Side chains at the interface of a minibinder and a metal-dependent hydrolase

A proline sits in a surface helix of our target, a metal-dependent hydrolase from Bacillota, with two leucines close by and several acidic residues around them. We study a ranked series of variants of a 94-residue minibinder directed at this site. Every structure and every effect on binding here is a computed prediction, and none is measured.

Target sequence: MLDNIEVLYHSCIKINKEKIIYIDPYHIDKNYNDADIIFITHDHYDHYSEDDIDKVRKFNSIFVIPDDLLPKLLEKGINQENIFTLDSGDTEIIDGIKVEAVPAYNTNKPFHPKENNWLGYIIEIKGVRYYIAGDTDITEENKKVKCDVAFVPVGGTYTMDFKEAAQLINIIKPKFAIPVHYGSVVGSKQDATDFIKLLYPTIKGINLINQ

Starting binder: SEEVRKARERLERKIDRFARYLNPDFTREDFIDALETIARTGEPSARAAEGVTSPEGRRRLARLIGGLLVHVQRLERKLREAIARARERGESTR

The two are predicted to dock like this:
Amino acid sequence: MLDNIEVLYHSCIKINKEKIIYIDPYHIDKNYNDADIIFITHDHYDHYSEDDIDKVRKFNSIFVIPDDLLPKLLEKGINQENIFTLDSGDTEIIDGIKVEAVPAYNTNKPFHPKENNWLGYIIEIKGVRYYIAGDTDITEENKKVKCDVAFVPVGGTYTMDFKEAAQLINIIKPKFAIPVHYGSVVGSKQDATDFIKLLYPTIKGINLINQ
Amino acid sequence: SEEVRKARERLERKIDRFARYLNPDFTREDFIDALETIARTGEPSARAAEGVTSPEGRRRLARLIGGLLVHVQRLERKLREAIARARERGESTR
Repeated sequence: MLDNIEVLYHSCIKINKEKIIYIDPYHIDKNYNDADIIFITHDHYDHYSEDDIDKVRKFNSIFVIPDDLLPKLLEKGINQENIFTLDSGDTEIIDGIKVEAVPAYNTNKPFHPKENNWLGYIIEIKGVRYYIAGDTDITEENKKVKCDVAFVPVGGTYTMDFKEAAQLINIIKPKFAIPVHYGSVVGSKQDATDFIKLLYPTIKGINLINQ
Repeated sequence: SEEVRKARERLERKIDRFARYLNPDFTREDFIDALETIARTGEPSARAAEGVTSPEGRRRLARLIGGLLVHVQRLERKLREAIARARERGESTR
């Protein structure tokens, strides 16, 4: 389930399986230009970076985004036929990949308002469901997520801290839980360690950053 | 039908959101006019082009509105497909 999956930096995830998929490219170290599909969760600088997108995209890379990013990608010159917008609750097949959009928002912080319609994603590859939470607190919607692998923020301040993230994971009970969004902009490596310690024994917490 | 209702609501939400992106003061009618004008002429409507003084700026705006048009058309096709499925099932198409 975790073979050929990397957390490159912060919340930047690379999936190299059936397709080469990036989520929220950020601090990309060189020009790979290999992305088949690029997912963006929202427009904050640590998730939407035009320079880092340019390091991973091909001329025909497909983008999967919340709708507020559509004008930005069009202004950047991305071919509109390669851009797919999703709303929360949407399910689509995009480039042969099943994708579900889950809302990502703060419940008691101002940084990710629900009305912005920012997203997490469930990406299904060979029957395995990968949940990328995006920048979110525990919400009415994400408590109901069914997934095999979950990537959740643990850094606190703007998103769930490690305690809240563990609560969410213990509710949705994936097989694997991977902490993201720490040790760079916010949080520390200790947040990932503390997150993993709080998981139920049936859930395998794995820190992929620095691996 | 629930499918038709959801598809219609999604289309309407996207229209309202894109209108406000182009201009916070745009009405739905201003946006529809911009879409229709770009489809007919390839040019921004007068309302959309307010304050755009350079040919380069006008071309960028035309490309932006054209891209938004294609995405609205995609949602319109999804609505038509939902209506067709509802008719095949004998359900309301509203």

The binder meets the target with its first and third helices. Helix 1 runs from the target's Asp87 and Asp90, past Asp67, to the proline, Pro71. Helix 3 lies against the target's Leu70, Pro71, Leu74 and Gln80. Each mutant is compared with the parent sequence, meaning the best design so far.

If Tyr21Glu is made, the parent sequence is predicted to remain by far the better binder. Tyr21, on helix 1, rests against target Pro71 and hydrogen-bonds to target Glu75. Glutamate would bring a negative charge toward that acid, so repulsion is plausible, but the mutant cannot be placed reliably on the target.

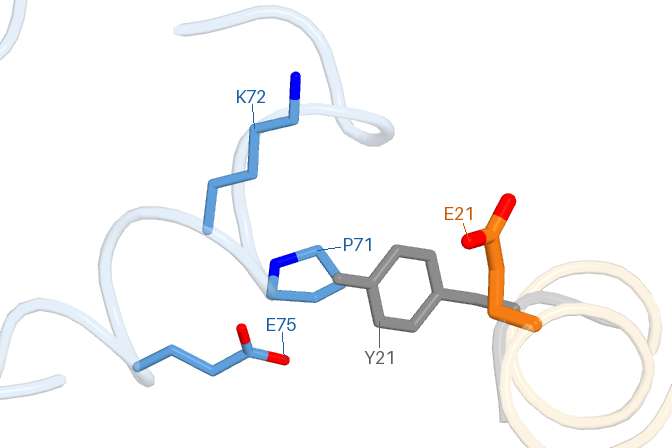
Tyr21Glu overlaid on the parent's pose, with the old side chain gray, the new one orange, and target Pro71, Lys72 and Glu75 blue. Each close-up shows one of several predicted models, with close polar atoms joined by dashes; the text counts only contacts that most of the models share.

After Arg13Lys, the computed affinity is about the same. Arginine at this helix 1 position forms a salt bridge with target Asp87, whereas lysine finds no lasting partner. That bridge appears to be dispensable. The parent sequence stays as it is.

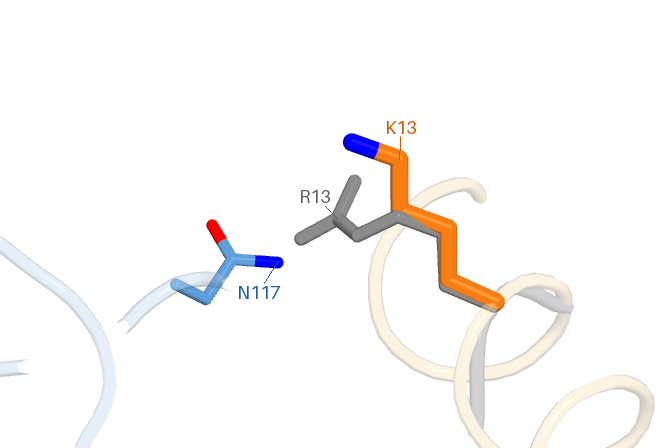
Arg13Lys near target Asn117, with the parent overlaid on the mutant's pose.

For Tyr21Ala, predicted binding is roughly steady. Alanine still touches target Pro71 but gives up the hydrogen bond to Glu75. In this parent, then, losing the ring seems to matter much less than introducing an acid. The edit is not carried forward.

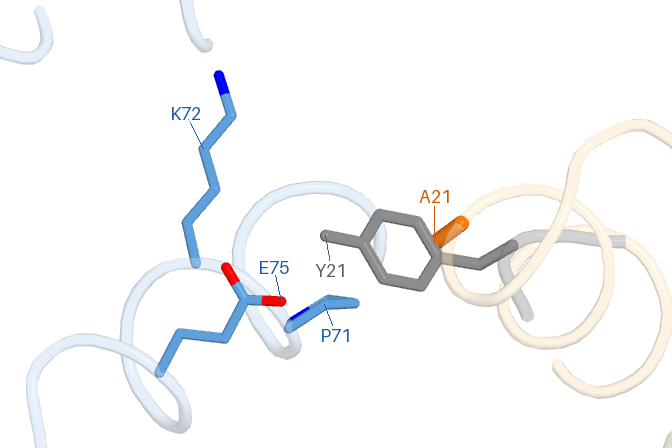
Tyr21Ala beside target Pro71, Lys72 and Glu75.

With Arg74Trp, the binder's modelled hold is neither clearly tighter nor looser. Arg74, on helix 3, hydrogen-bonds to the backbone of target Ile83, and tryptophan makes no persistent contact in its place. The bond apparently contributes little, and the parent keeps its arginine.

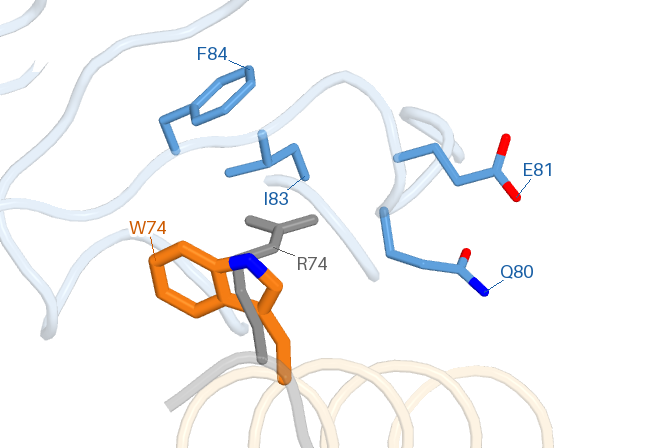
Arg74Trp with target Gln80, Glu81, Ile83 and Phe84.

Carrying Arg17Met, the mutant is predicted to be a stronger binder than the parent sequence. Arg17, on helix 1, lies against target Asp67 and Asn117 and forms a salt bridge with the aspartate. Methionine settles against target Asp68 instead. Elsewhere, binder Leu68 gains contact with target Pro71, while binder Lys14 and Arg74 lose their hydrogen bonds to target Thr85 and Ile83, respectively. Since Lys14 already pairs with Asp67, a second positive charge may be worth less here than a flexible, uncharged side chain. Met17 joins the parent sequence.

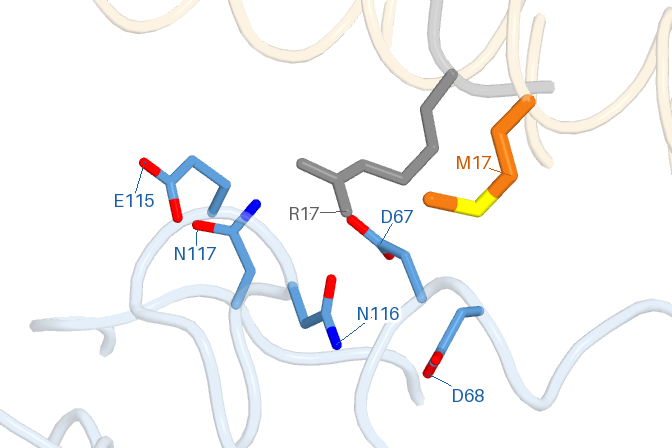
Arg17Met among target Asp67, Asp68 and Asn117.

The model suggests that Gly67Thr leaves affinity far lower than before. The binder's Gly67, on helix 3, only grazes target Leu74 and Gln80, and the mutant has no dependable docked position. Glycine may let the helix approach more closely than a branched side chain can, though without a pose this is uncertain. Glycine stays.

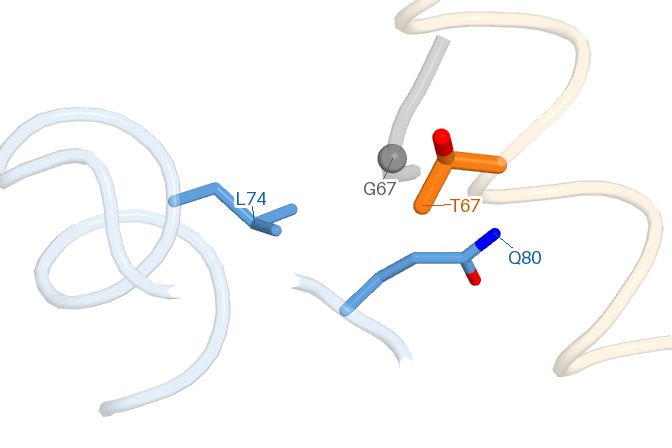
Gly67Thr next to target Leu74 and Gln80.

If Glu76Gln goes ahead, the mutant is expected roughly to match the parent sequence as a binder. Neither side chain at this helix 3 position keeps contact with the target, which probably explains why removing the charge makes so little difference. The parent is unchanged.

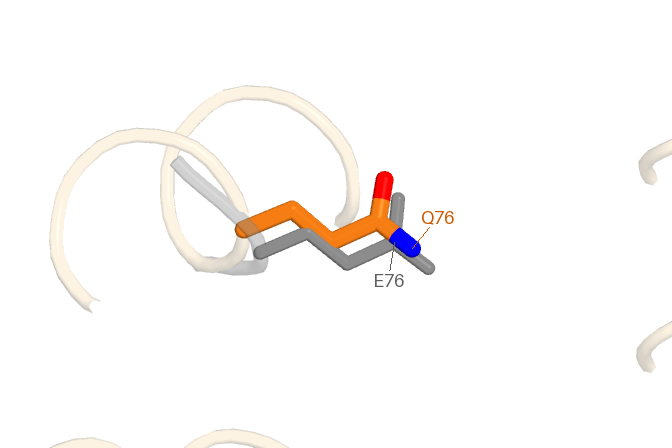
Glu76Gln, with no target residue near enough to be drawn.

After Phe18Leu, the predicted affinity is higher. In the current parent, Phe18 on helix 1 touches target Leu70 and Pro71, whereas leucine touches only the proline. Other binder residues gain contacts: Arg10 meets target Leu86, Lys14 recovers its hydrogen bond to target Thr85, and His71 bonds to the backbone of target Gln80. The smaller hydrophobic side chain may let both helices seat better. Leu18 is carried forward with Met17.

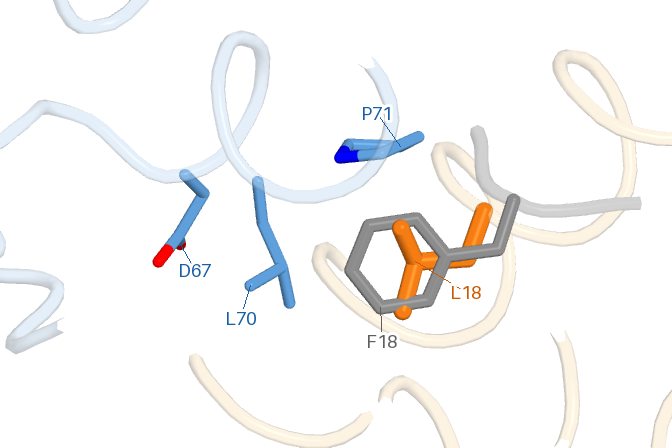
Phe18Leu with target Asp67, Leu70 and Pro71.

For Arg10His, computed binding is much lower. From helix 1, Arg10 forms salt bridges with target Asp67 and Asp90, hydrogen-bonds to the backbone of Thr85, and lies along Leu86 and Asp87. Histidine reaches only Asp87, touching it and forming a hydrogen bond, and several other interface contacts rearrange. A short, mostly neutral ring probably cannot span this acidic patch as arginine does. Arg10 is retained.

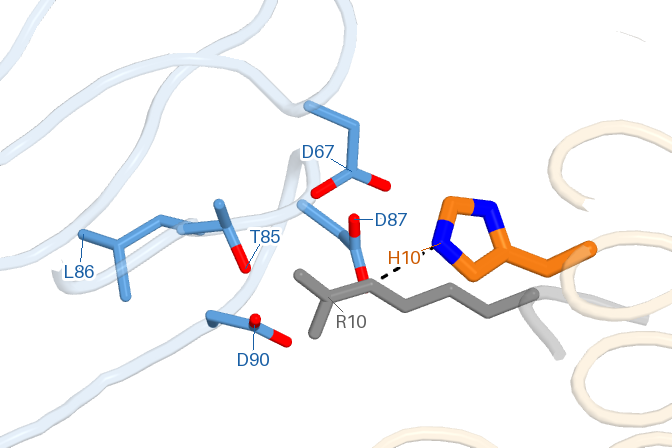
Arg10His among target Asp67, Thr85, Leu86, Asp87 and Asp90.

The edit Arg10Glu makes the binder's modelled hold much looser. All of arginine's contacts disappear, and a negative charge now sits close to target Asp87. Packing against target Leu70 and Glu75 also suffers. Repulsion likely adds to the damage, although the histidine mutant suggests that losing arginine is costly in itself. The parent stands.

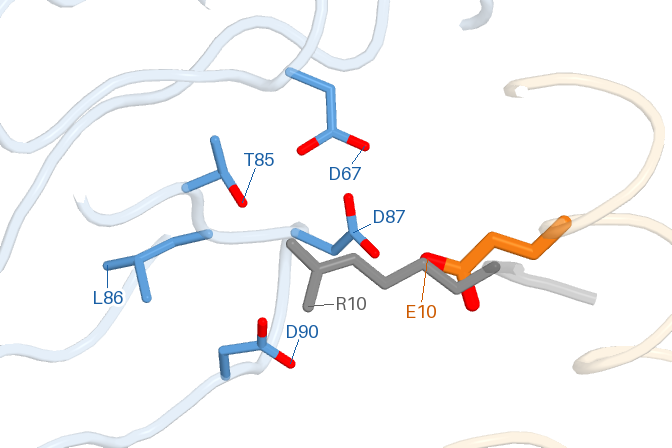
Arg10Glu among target Asp67, Thr85, Leu86, Asp87 and Asp90.

Carrying Leu68Trp, the mutant is expected to bind far more weakly than the parent sequence. Leu68, on helix 3, nestles against target Leu70, Pro71 and Leu74. Tryptophan keeps the latter two but misses Leu70, and binder Leu64 loses touch with the proline. The large, rigid ring may be too bulky for this hydrophobic patch, and the edit is dropped.

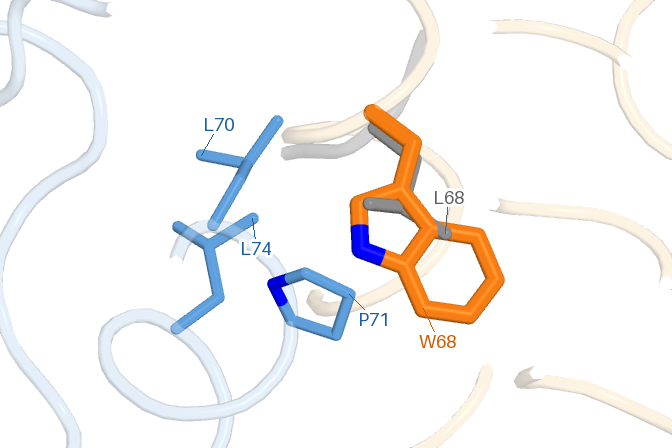
Leu68Trp against target Leu70, Pro71 and Leu74.

The model suggests that Tyr21Ala, now made alongside Met17 and Leu18, leaves affinity far lower than before. Alanine again keeps target Pro71 and loses Glu75, but this time binder Arg10 also parts from target Leu86, and binder Leu68 from target Pro71. The same edit is neutral in the starting design, so the present arrangement seems to depend more on tyrosine. We cannot tell which of the two intervening edits is responsible. Tyr21 stays.

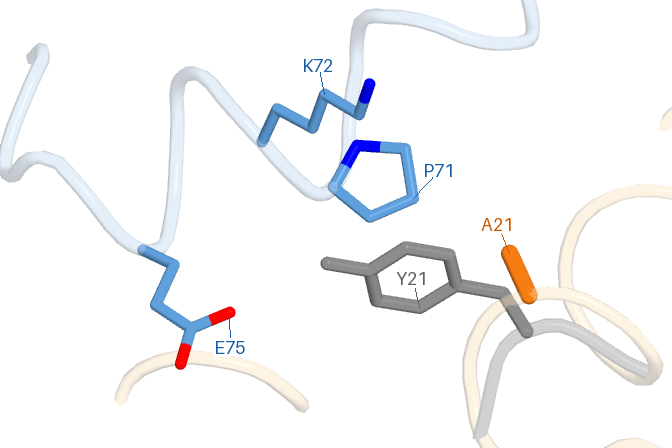
Tyr21Ala with target Pro71, Lys72 and Glu75.

If Tyr21Arg is made, the parent sequence is predicted to be much the better binder. Arginine still touches target Pro71, but leaves Glu75 for target Asp68, where it makes a salt bridge and a backbone hydrogen bond. It also comes close to the positive charge of target Lys72. Binder Arg10 gains a bridge to target Asp87 but loses Thr85 and Leu86. Repulsion and disturbed contacts may outweigh the new bridges, and the edit is set aside.

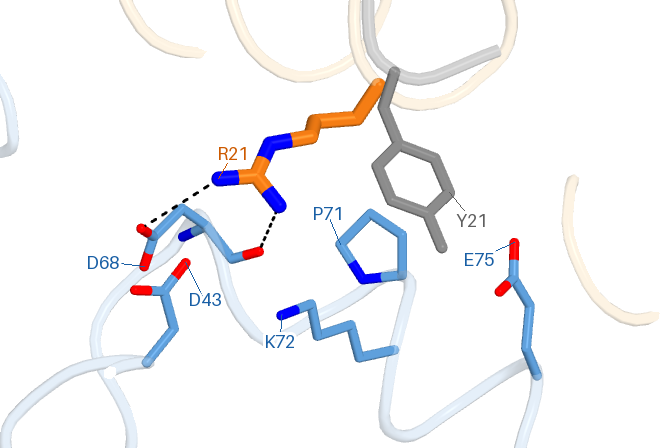
Tyr21Arg near target Asp68, Pro71, Lys72 and Glu75.

After Leu64Tyr, the computed affinity is far lower. Leu64, on helix 3, fits against target Pro71, Leu74 and Glu75, while tyrosine merely brushes Leu74 and Gln80. Helix 1 changes partners too: Met17 moves from target Asp68 to Leu70 and Pro71, and Leu18 loses the proline. The larger side chain seems to shift the whole binder. The parent keeps leucine.

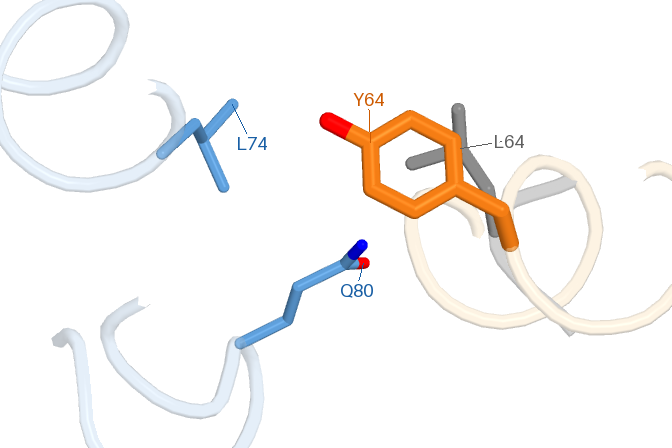
Leu64Tyr near target Leu74 and Gln80, with the parent overlaid on the mutant's pose.

For His71Ile, predicted binding is much lower. His71, on helix 3, contacts target Leu70 and Ile83 and hydrogen-bonds to the backbone of Gln80. Isoleucine has neither the flat ring nor the polar atoms, which may matter here, but the mutant's placement is too uncertain to show a cause. Histidine remains.

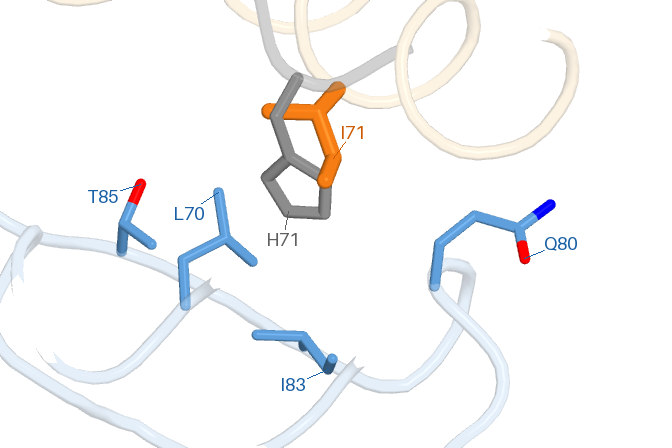
His71Ile with target Leu70, Gln80, Ile83 and Thr85.

With Lys14Asn, the binder's modelled hold is much tighter. Lys14, on helix 1, forms a salt bridge with target Asp67 and a hydrogen bond with Thr85. Asparagine gives up both but stays against Asp67 and hydrogen-bonds to it. Binder Lys6 now forms salt bridges with target Asp87 and Asp90, and binder Arg13 meets target Asn117. Some packing is lost, between binder Arg10 and target Leu86 and between binder Leu68 and target Leu70 and Leu74. The shorter side chain may let the beginning of helix 1 engage the acidic patch more fully. Asn14 is kept.

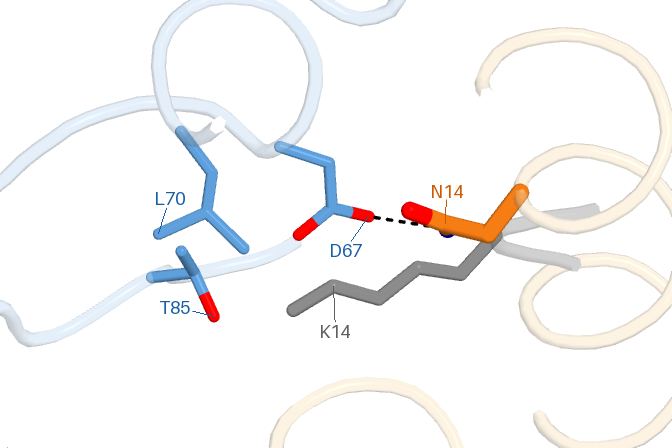
Lys14Asn beside target Asp67, Leu70 and Thr85.

The best design of the series combines Lys14Asn, Arg17Met and Phe18Leu. It is predicted to bind far better than the start, and its interface is modelled with confidence.

Final binder: SEEVRKARERLERNIDMLARYLNPDFTREDFIDALETIARTGEPSARAAEGVTSPEGRRRLARLIGGLLVHVQRLERKLREAIARARERGESTR

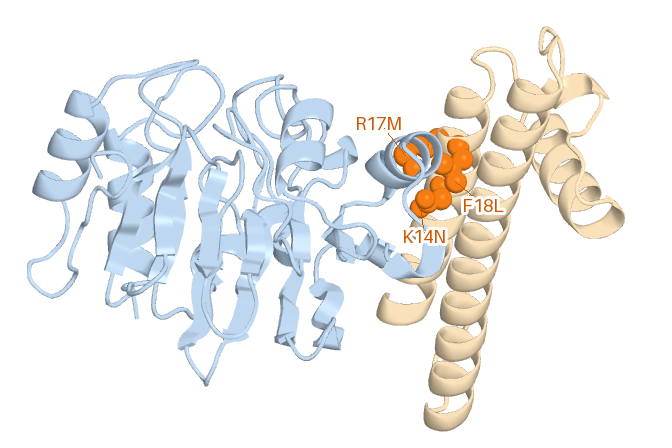
The final complex, with the target pale blue, the binder pale orange, and the side chains that differ from the start as orange spheres.

What does this target want from a binder? At its acidic patch, the predictions favor a long, positive side chain at binder position 10, where arginine links target Asp67, Thr85 and Asp90, with binder Lys6 alongside. Further along helix 1 they favor neutral residues, even beside aspartates: a short hydrogen-bonding asparagine at 14 and a flexible methionine at 17. Around target Pro71 they favor leucines at binder positions 18, 64 and 68 and, once Met17 and Leu18 are present, a tyrosine at 21 that reaches target Glu75. Near target Gln80 and Leu70, they favor keeping the binder's Gly67 and His71.

Binder positions 13, 74 and 76 appear indifferent to the edits tried. The predictions argue against histidine or an acid at 10, a charge of either sign at 21, aromatic bulk in place of the three leucines, and branched replacements for the glycine at 67 or the histidine at 71.